# Fitting a minibinder to a Pseudonocardia polyketide cyclase/dehydrase

A phenylalanine on one of the target's helices is the most distinctive residue of this site, sitting beside a proline and a run of leucines. The target was a polyketide cyclase/dehydrase from Pseudonocardia, and the binder was a three-helix protein of 77 residues. All structures and binding effects here were computed, and none was tested experimentally.

Target sequence: MVGVQRVMTVRTPAETVLRYLSDHGNSEIWDPTVRSSTRSDGGGPIVVGAAWRTVAVWGGRESELDHTLQELTAGRVVFVAENPAVSATEEIVVEPAEGGGSVVSFHARVRLKGLLKLAAPFLRREFERHGDELERILPPVLERLQGSAPAPPP

Starting binder: MDEEFERGARSLIRYMRSLFGDLPIEDFAEIMVEQVIDSPDLSMEQKEAFLRALARYMGKDDEYYRELLRRLRRRSQ

The predicted pose of the binder on its target:
Amino acid sequence: MVGVQRVMTVRTPAETVLRYLSDHGNSEIWDPTVRSSTRSDGGGPIVVGAAWRTVAVWGGRESELDHTLQELTAGRVVFVAENPAVSATEEIVVEPAEGGGSVVSFHARVRLKGLLKLAAPFLRREFERHGDELERILPPVLERLQGSAPAPPP
Amino acid sequence: MDEEFERGARSLIRYMRSLFGDLPIEDFAEIMVEQVIDSPDLSMEQKEAFLRALARYMGKDDEYYRELLRRLRRRSQ
Repeated sequence: MVGVQRVMTVRTPAETVLRYLSDHGNSEIWDPTVRSSTRSDGGGPIVVGAAWRTVAVWGGRESELDHTLQELTAGRVVFVAENPAVSATEEIVVEPAEGGGSVVSFHARVRLKGLLKLAAPFLRREFERHGDELERILPPVLERLQGSAPAPPP
Repeated sequence: MDEEFERGARSLIRYMRSLFGDLPIEDFAEIMVEQVIDSPDLSMEQKEAFLRALARYMGKDDEYYRELLRRLRRRSQ
């Protein structure tokens, strides 16, 4: 089992952030390991049971995962992902912050299968590096969802 | 004979090394050895095959491999 957790503060309202992050197809924009994430359930509303076929790239190698939206509440999104090599849970908690923004908590946990379990110490380091990239990339993406809204000075 | 397993082991070793090429090779190898020896999911035969693939990857001789096997057998008691 390897995992990563990061907490970010953005100026975008929680409802807008949650709506954006509940669509795993948007991960193509904010997750540098995702090459594509395409609805695999025929499309339609984003509700529990919505599904995506995700192509992920690690170390220049592609892998495919099936992502399913397992939980969607007013402040929480949970995706589960599966393929023959791994199973994963991505939990995103979005809470309102002072001034109309949000605190976004991202927690990913990955269970490695088969021989890949032997790589856990190495992959733990890669997951931390990925978490650092996420902390750099995701906040500006979420801030752009406001577009024309004026932002207060930091 | 576990030819498919040994091929899988070689592939995993090369892949992990490509991701962690900034580690000294001896540190990389030690982490792999400890993970293999302590694995609850591999048979003794599979552990031996993996350690052989690792020793070959490192270009080490039979004495190195025999020492890895001694470590393995000590831990399995």

In the starting model, the binder's first two helices surrounded that phenylalanine, Phe122, while other binder side chains covered the target's Leu115, Leu116 and Leu118. Each trial modified the current lead, meaning the best design up to then, and was compared with it.

## The leucine patch and the binder's periphery

In trial 1, the binder was altered by tyrosine in place of Gln35, and its predicted grip was greatly loosened. Gln35, on the second helix, had lain against the target's Leu118 and Pro121. The variant had no reliable bound model, but a rigid ring may have been unable to follow the surface as glutamine did.

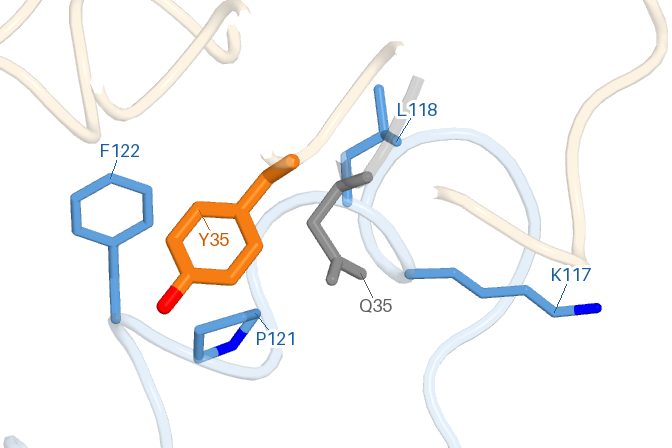
Tyrosine in place of binder Gln35 near target Lys117, Leu118, Pro121 and Phe122, with the old side chain gray, the new one orange and target residues blue. Throughout, dashed lines are the polar contacts of just the one model drawn; only those that persist from model to model count as bonds in the text.

Here's what alanine in place of Leu12 did in trial 2: it sharply lowered predicted affinity. From the first helix, Leu12 had reached the target's Leu115, Leu116 and Leu118. No dependable complex emerged, probably because a methyl group left too much of that greasy patch uncovered.

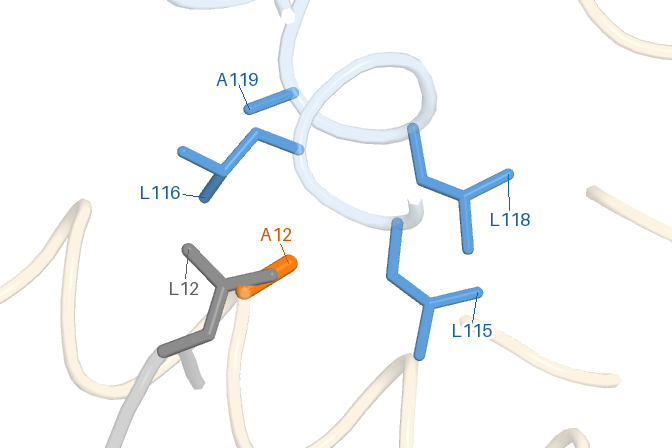
Alanine in place of binder Leu12, with target Leu115, Leu116, Leu118 and Ala119.

Trial 3, valine in place of Ala55, was flagged as probably tighter than the starting design, and it became the current lead. Neither residue at this third-helix position consistently touched the target, and binder Leu23 lost its packing against Phe122. The contacts did not explain the gain.

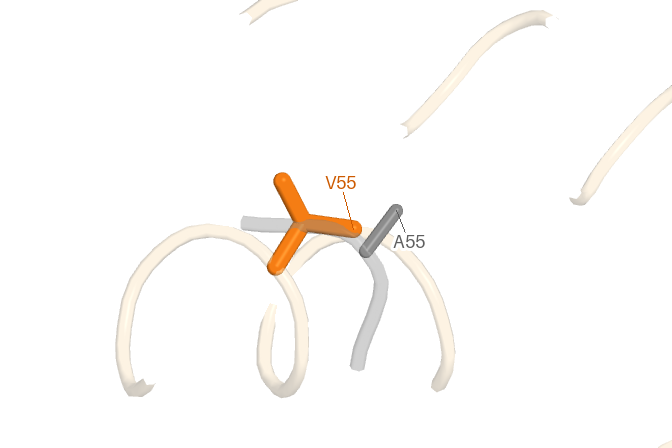
Valine in place of binder Ala55, with no target residue near enough to draw.

Trial 4 combined phenylalanine in place of Gly8 with aspartate in place of Leu23, and binding was predicted to be weaker than the current lead's. Gly8 had grazed the target's Leu115, while Leu23, in a loop, had brushed Phe122 and Arg125. The variant's placement was uncertain. Either added bulk beside the leucine or a charge near the aromatic ring could have been responsible.

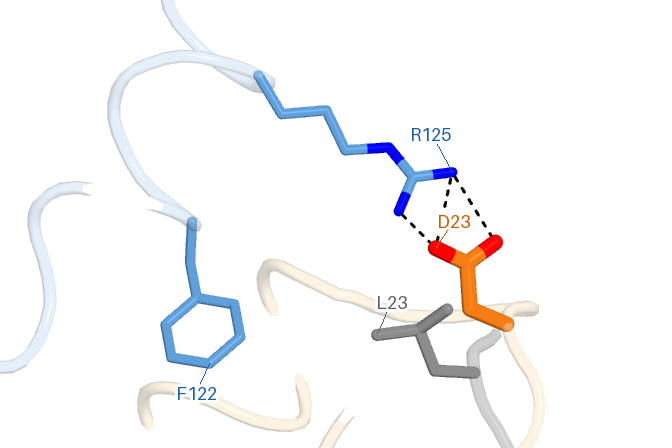
Aspartate in place of binder Leu23, with target Phe122 and Arg125.

With lysine in place of Arg14 and isoleucine in place of Val36 in trial 5, modeled binding appeared greatly diminished. Arg14 had made no lasting target contact, and Val36 had only skimmed the target's Leu118. Both substitutions were conservative, and without a trustworthy complex the loss could not be assigned to either.

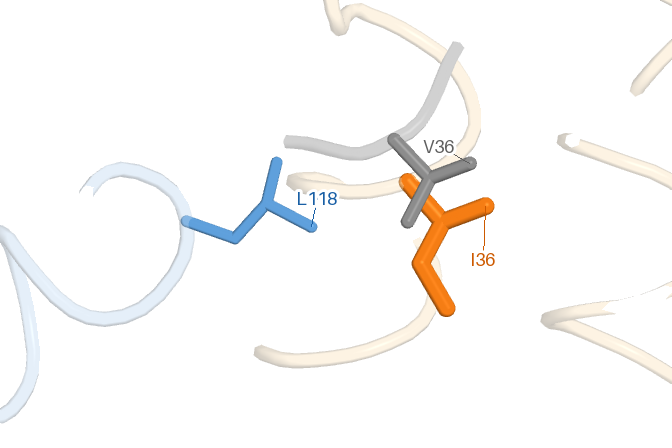
Isoleucine in place of binder Val36, with target Leu118.

## Around Pro121 and Phe122, and out toward Arg61

Trial 6 altered the binder with phenylalanine in place of Ile31, which loosened its computed grip considerably. Ile31, on the second helix, had nestled against the target's Pro121 and Phe122. The variant found no convincing bound position, suggesting that a flat ring could not replace the compact, branched side chain.

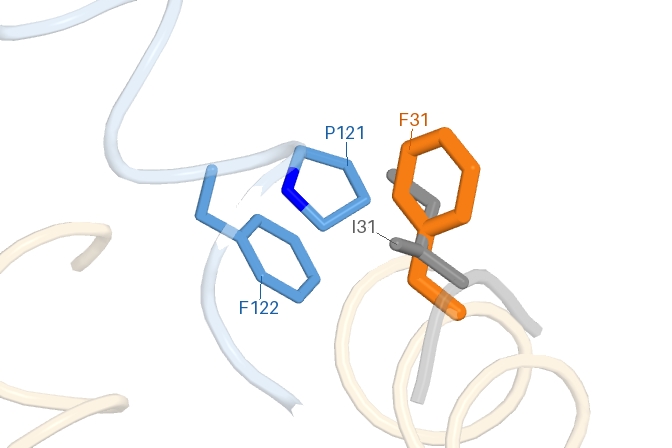
Phenylalanine in place of binder Ile31, with target Pro121 and Phe122.

Next door, tryptophan in place of Met32 left predicted affinity essentially unchanged in trial 7. Methionine had touched the target's Phe122, and tryptophan extended to Leu118 and Ala119 as well. Binder Leu12 lost its contact with Leu118, however, so the indole may simply have taken over surface that was already covered. Met32 stayed.

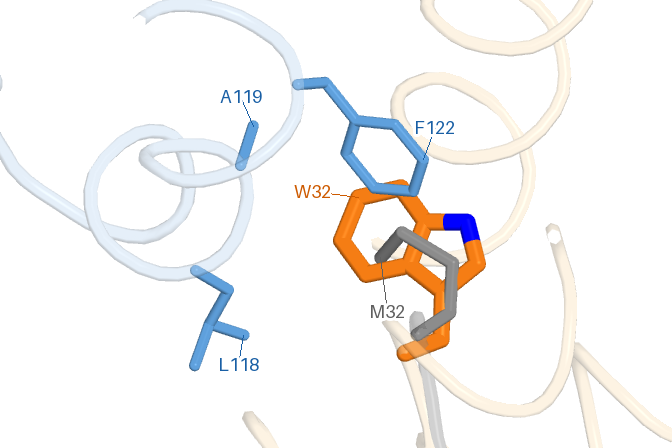
Tryptophan in place of binder Met32, with target Leu118, Ala119 and Phe122.

Trial 8, phenylalanine in place of Tyr15, was flagged as probably indistinguishable from the current lead. Both rings lay against Arg61, on a target strand, so the hydroxyl seemed to add little in this design. Tyrosine was retained.

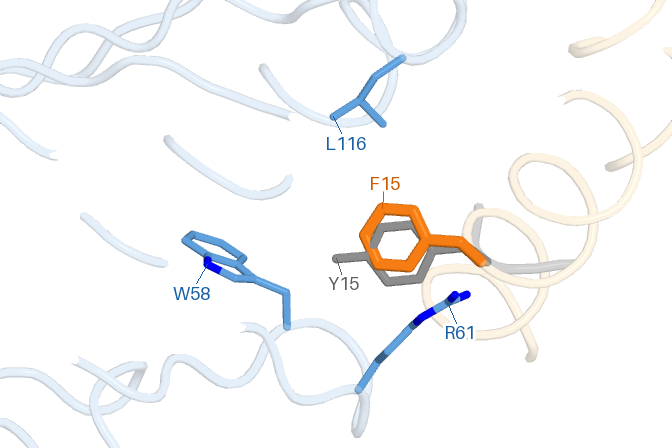
Phenylalanine in place of binder Tyr15, with target Trp58, Arg61 and Leu116.

The variant in trial 9, with isoleucine in place of Phe5 and tyrosine in place of Ile31, was expected to bind far more weakly. Phe5 had covered the target's Leu115, and Ile31 had met Pro121 and Phe122. No reliable complex was obtained. Another ring at position 31 was a plausible cause, though the change at position 5 could also have contributed.

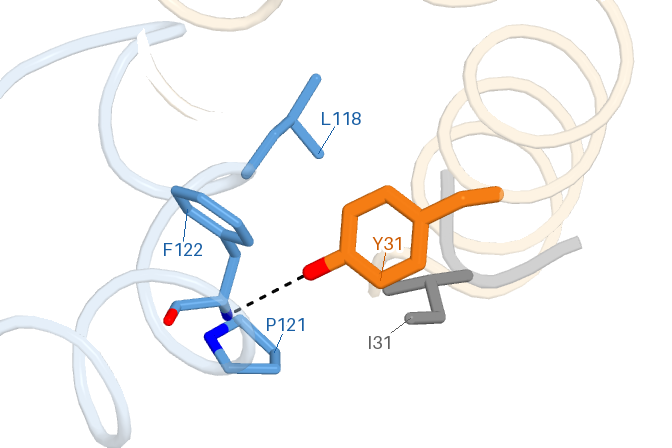
Tyrosine in place of binder Ile31, with target Leu118, Pro121 and Phe122.

In the presence of serine in place of Phe5 and tryptophan in place of Ile31, predicted binding in trial 10 appeared severely diminished. Again the model could not settle on a placement. Serine offered little hydrophobic cover for the target's Leu115, and tryptophan may have crowded Pro121 and Phe122, but the two effects were not separable.

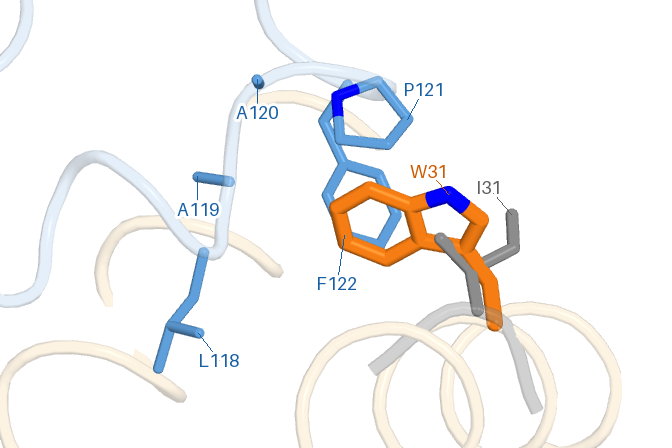
Tryptophan in place of binder Ile31, laid onto the earlier design's pose, with target Leu118, Ala119, Ala120, Pro121 and Phe122.

In trial 11, the binder received tyrosine in place of Met16, and its modeled grip slackened drastically. Met16 had projected from the first helix onto the target's Ala119 and Phe122. The variant lacked a credible bound structure, perhaps because the ring needed more room than the helices allowed.

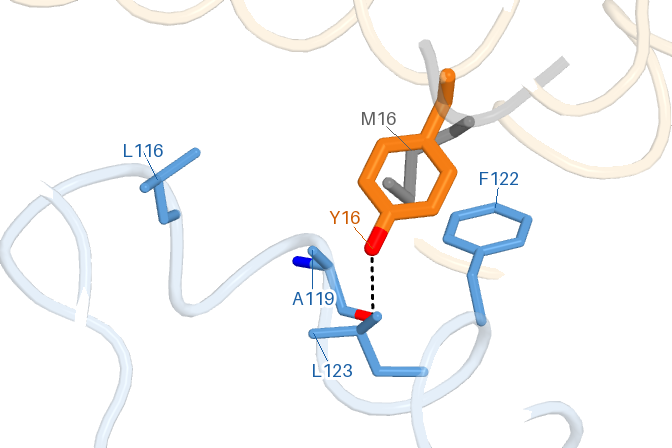
Tyrosine in place of binder Met16, with target Leu116, Ala119, Phe122 and Leu123.

As for asparagine in place of Arg14, in trial 12, it kept predicted affinity about the same and was not adopted. Neither side chain engaged the target steadily. That tolerance made the Val36 substitution the likelier culprit in trial 5, although it was never tried alone.

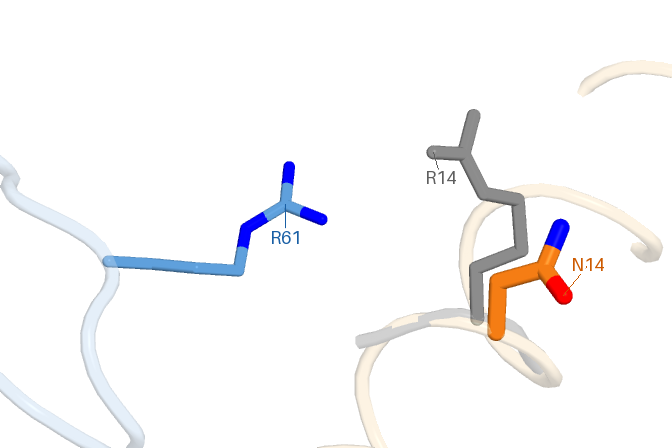
Asparagine in place of binder Arg14, with target Arg61.

Trial 13, leucine in place of Ile31, was flagged as probably much looser than the current lead. No dependable arrangement replaced isoleucine's packing on the target's Pro121 and Phe122. These side chains are isomers, so size alone could not explain the losses at this position. Isoleucine's branch next to the backbone, which leucine and the aromatics lack, may have been what fitted.

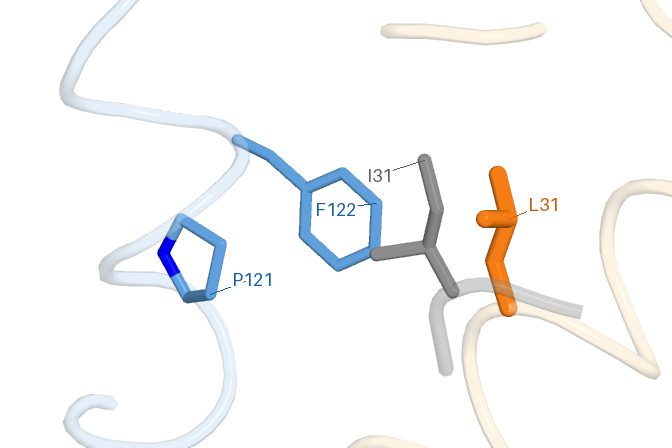
Leucine in place of binder Ile31, with target Pro121 and Phe122.

## The first helix, from Ala119 to Arg125

The variant in trial 14, with alanine in place of Met16, was predicted to bind far more strongly and became the current lead, keeping Val55. Alanine gave up the contact with the target's Ala119 but still touched Phe122. Binder Tyr15 now reached Leu116, and binder Leu19 left Gly59 to pack against Phe122 and Leu123.

Removing bulk apparently let the first helix settle into a better position, which also fitted the result with tyrosine. Unlike at position 12, shortening this side chain brought its neighbors into play.

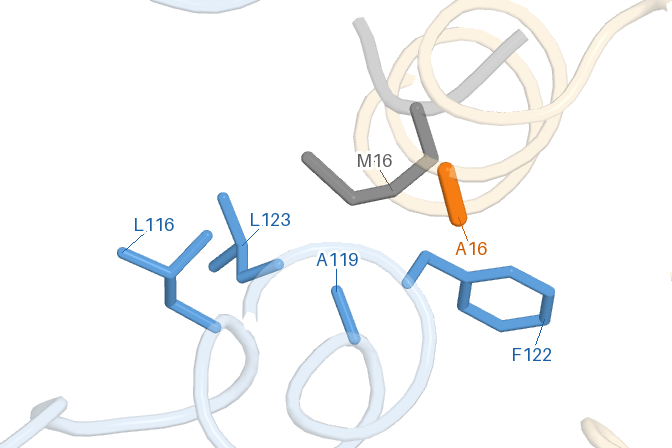
Alanine in place of binder Met16, with target Leu116, Ala119, Phe122 and Leu123.

With isoleucine in place of Ala16 and valine in place of Leu19 in trial 15, computed binding appeared greatly diminished. Isoleucine regained the target's Ala119. Leu19 had touched Phe122, Leu123 and Glu126 and made a backbone hydrogen bond with Arg125, whereas valine met only Arg61.

Binder Tyr15 also lost its hydrogen bond to the Trp58 backbone, and binder Phe50 left Leu115. Binder Phe20 traded Arg125 for Glu126, and Leu23 returned to Phe122. The helix seemed to have shifted, through renewed bulk at position 16, shorter reach at position 19, or both.

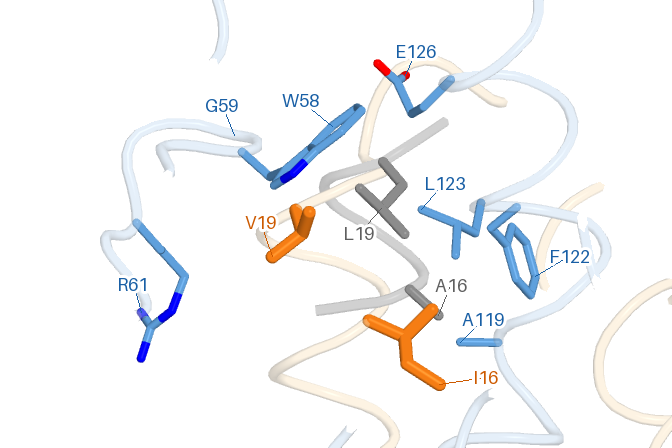
Valine in place of binder Leu19 and isoleucine in place of Ala16, with target Trp58, Gly59, Arg61, Ala119, Phe122, Leu123 and Glu126.

Trial 16 altered the binder with threonine in place of Ala9 and tyrosine in place of Phe20, and its predicted grip stayed much as it was. Position 9 still only grazed the target's Leu115, and tyrosine kept phenylalanine's contacts with Phe122 and Arg125. Binder Phe50 slipped off Leu115 without evident cost. Neither substitution was carried forward.

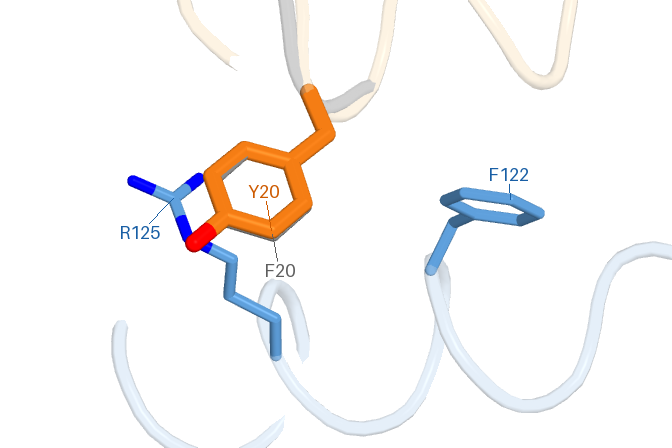
Tyrosine in place of binder Phe20, with target Phe122 and Arg125.

Here's what alanine in place of Phe20 and leucine in place of Ala49 did in trial 17: they raised predicted affinity, and both joined the current lead. Ala20 still touched the target's Phe122, and a backbone hydrogen bond with Arg125 replaced the ring's packing there, while binder Leu19 lost its own bond to Arg125. Position 49, on the third helix, had no steady target contact before or after. A closer fit at position 20 or better packing within the binder could each have helped.

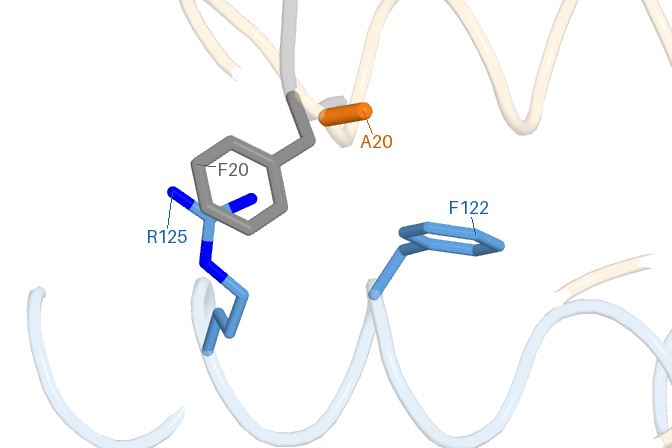
Alanine in place of binder Phe20, with target Phe122 and Arg125.

## The rim around Leu115 and Leu118

Trial 18, with isoleucine in place of Ser39 and tryptophan in place of Leu42, was flagged as probably looser than the current lead. Both lay in the loop after the second helix. Isoleucine, like serine, merely brushed the target's Leu118, while tryptophan kept leucine's contact there and added Leu115. Binder Gln35 lost Leu118, so the extra bulk may have displaced useful packing.

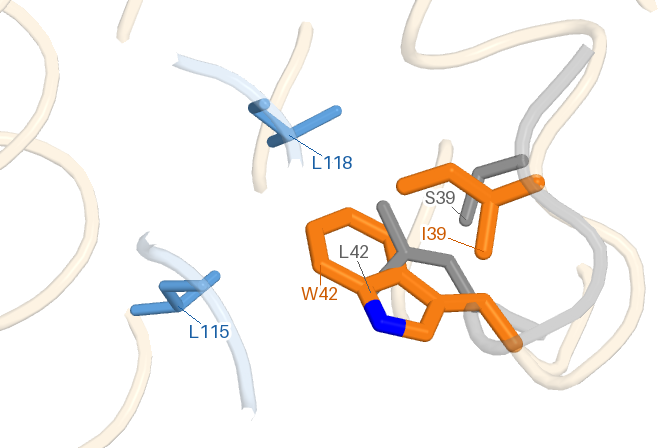
Tryptophan in place of binder Leu42 and isoleucine in place of Ser39, with target Leu115 and Leu118.

In trial 19, the variant with alanine in place of Gly8 was expected to bind on par with the current lead. Both residues made only glancing contact with the target's Leu115, so the methyl apparently fitted without adding much. Glycine remained.

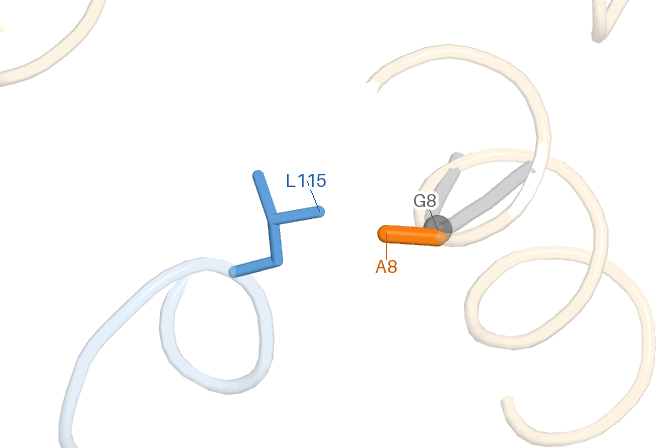
Alanine in place of binder Gly8, with target Leu115.

## The whole interface

The best design was the one from trial 17, carrying Ala16, Ala20, Leu49 and Val55. Its interface was modeled with confidence, and its predicted binding was far better than the starting design's.

Final binder: MDEEFERGARSLIRYARSLAGDLPIEDFAEIMVEQVIDSPDLSMEQKELFLRALVRYMGKDDEYYRELLRRLRRRSQ

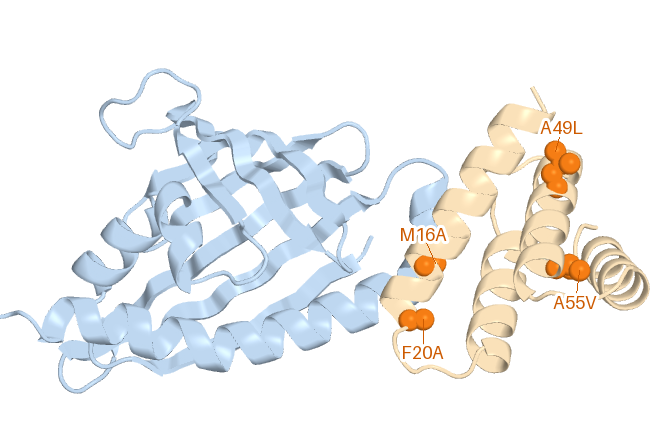
The final complex, with the target pale blue, the binder pale orange and the side chains that differ from the start as orange spheres.

The predictions favored enclosing the target's Phe122 with binder side chains of carefully matched size. On the first helix, that meant alanine at position 16, with Leu19 reaching Phe122 and Leu123. Position 20 accepted an aromatic ring, though the best design paired alanine there with Leu49. On the second helix, Phe28 and Met32 covered Phe122, while Ile31 and Gln35 met Pro121.

Along the target's leucine patch, the models favored a substantial hydrophobe at binder position 12, accompanied by Phe5 on Leu115 and by Val36, Leu42 and Phe50 on Leu118. At the edges, binder Asp41 formed a salt bridge with Lys117, and Tyr15 lay against Gly59, Arg61 and Leu116 while hydrogen bonding to the Trp58 backbone. Away from the target, valine was preferred to alanine at binder position 55.

The predictions argued against replacing Ile31, even with leucine, against tyrosine at positions 16 or 35, and against trimming Leu12 to alanine. Tryptophan at position 32, and at position 42 alongside Ile39, reached more of the target without improving computed binding, so the models favored a close fit over added bulk.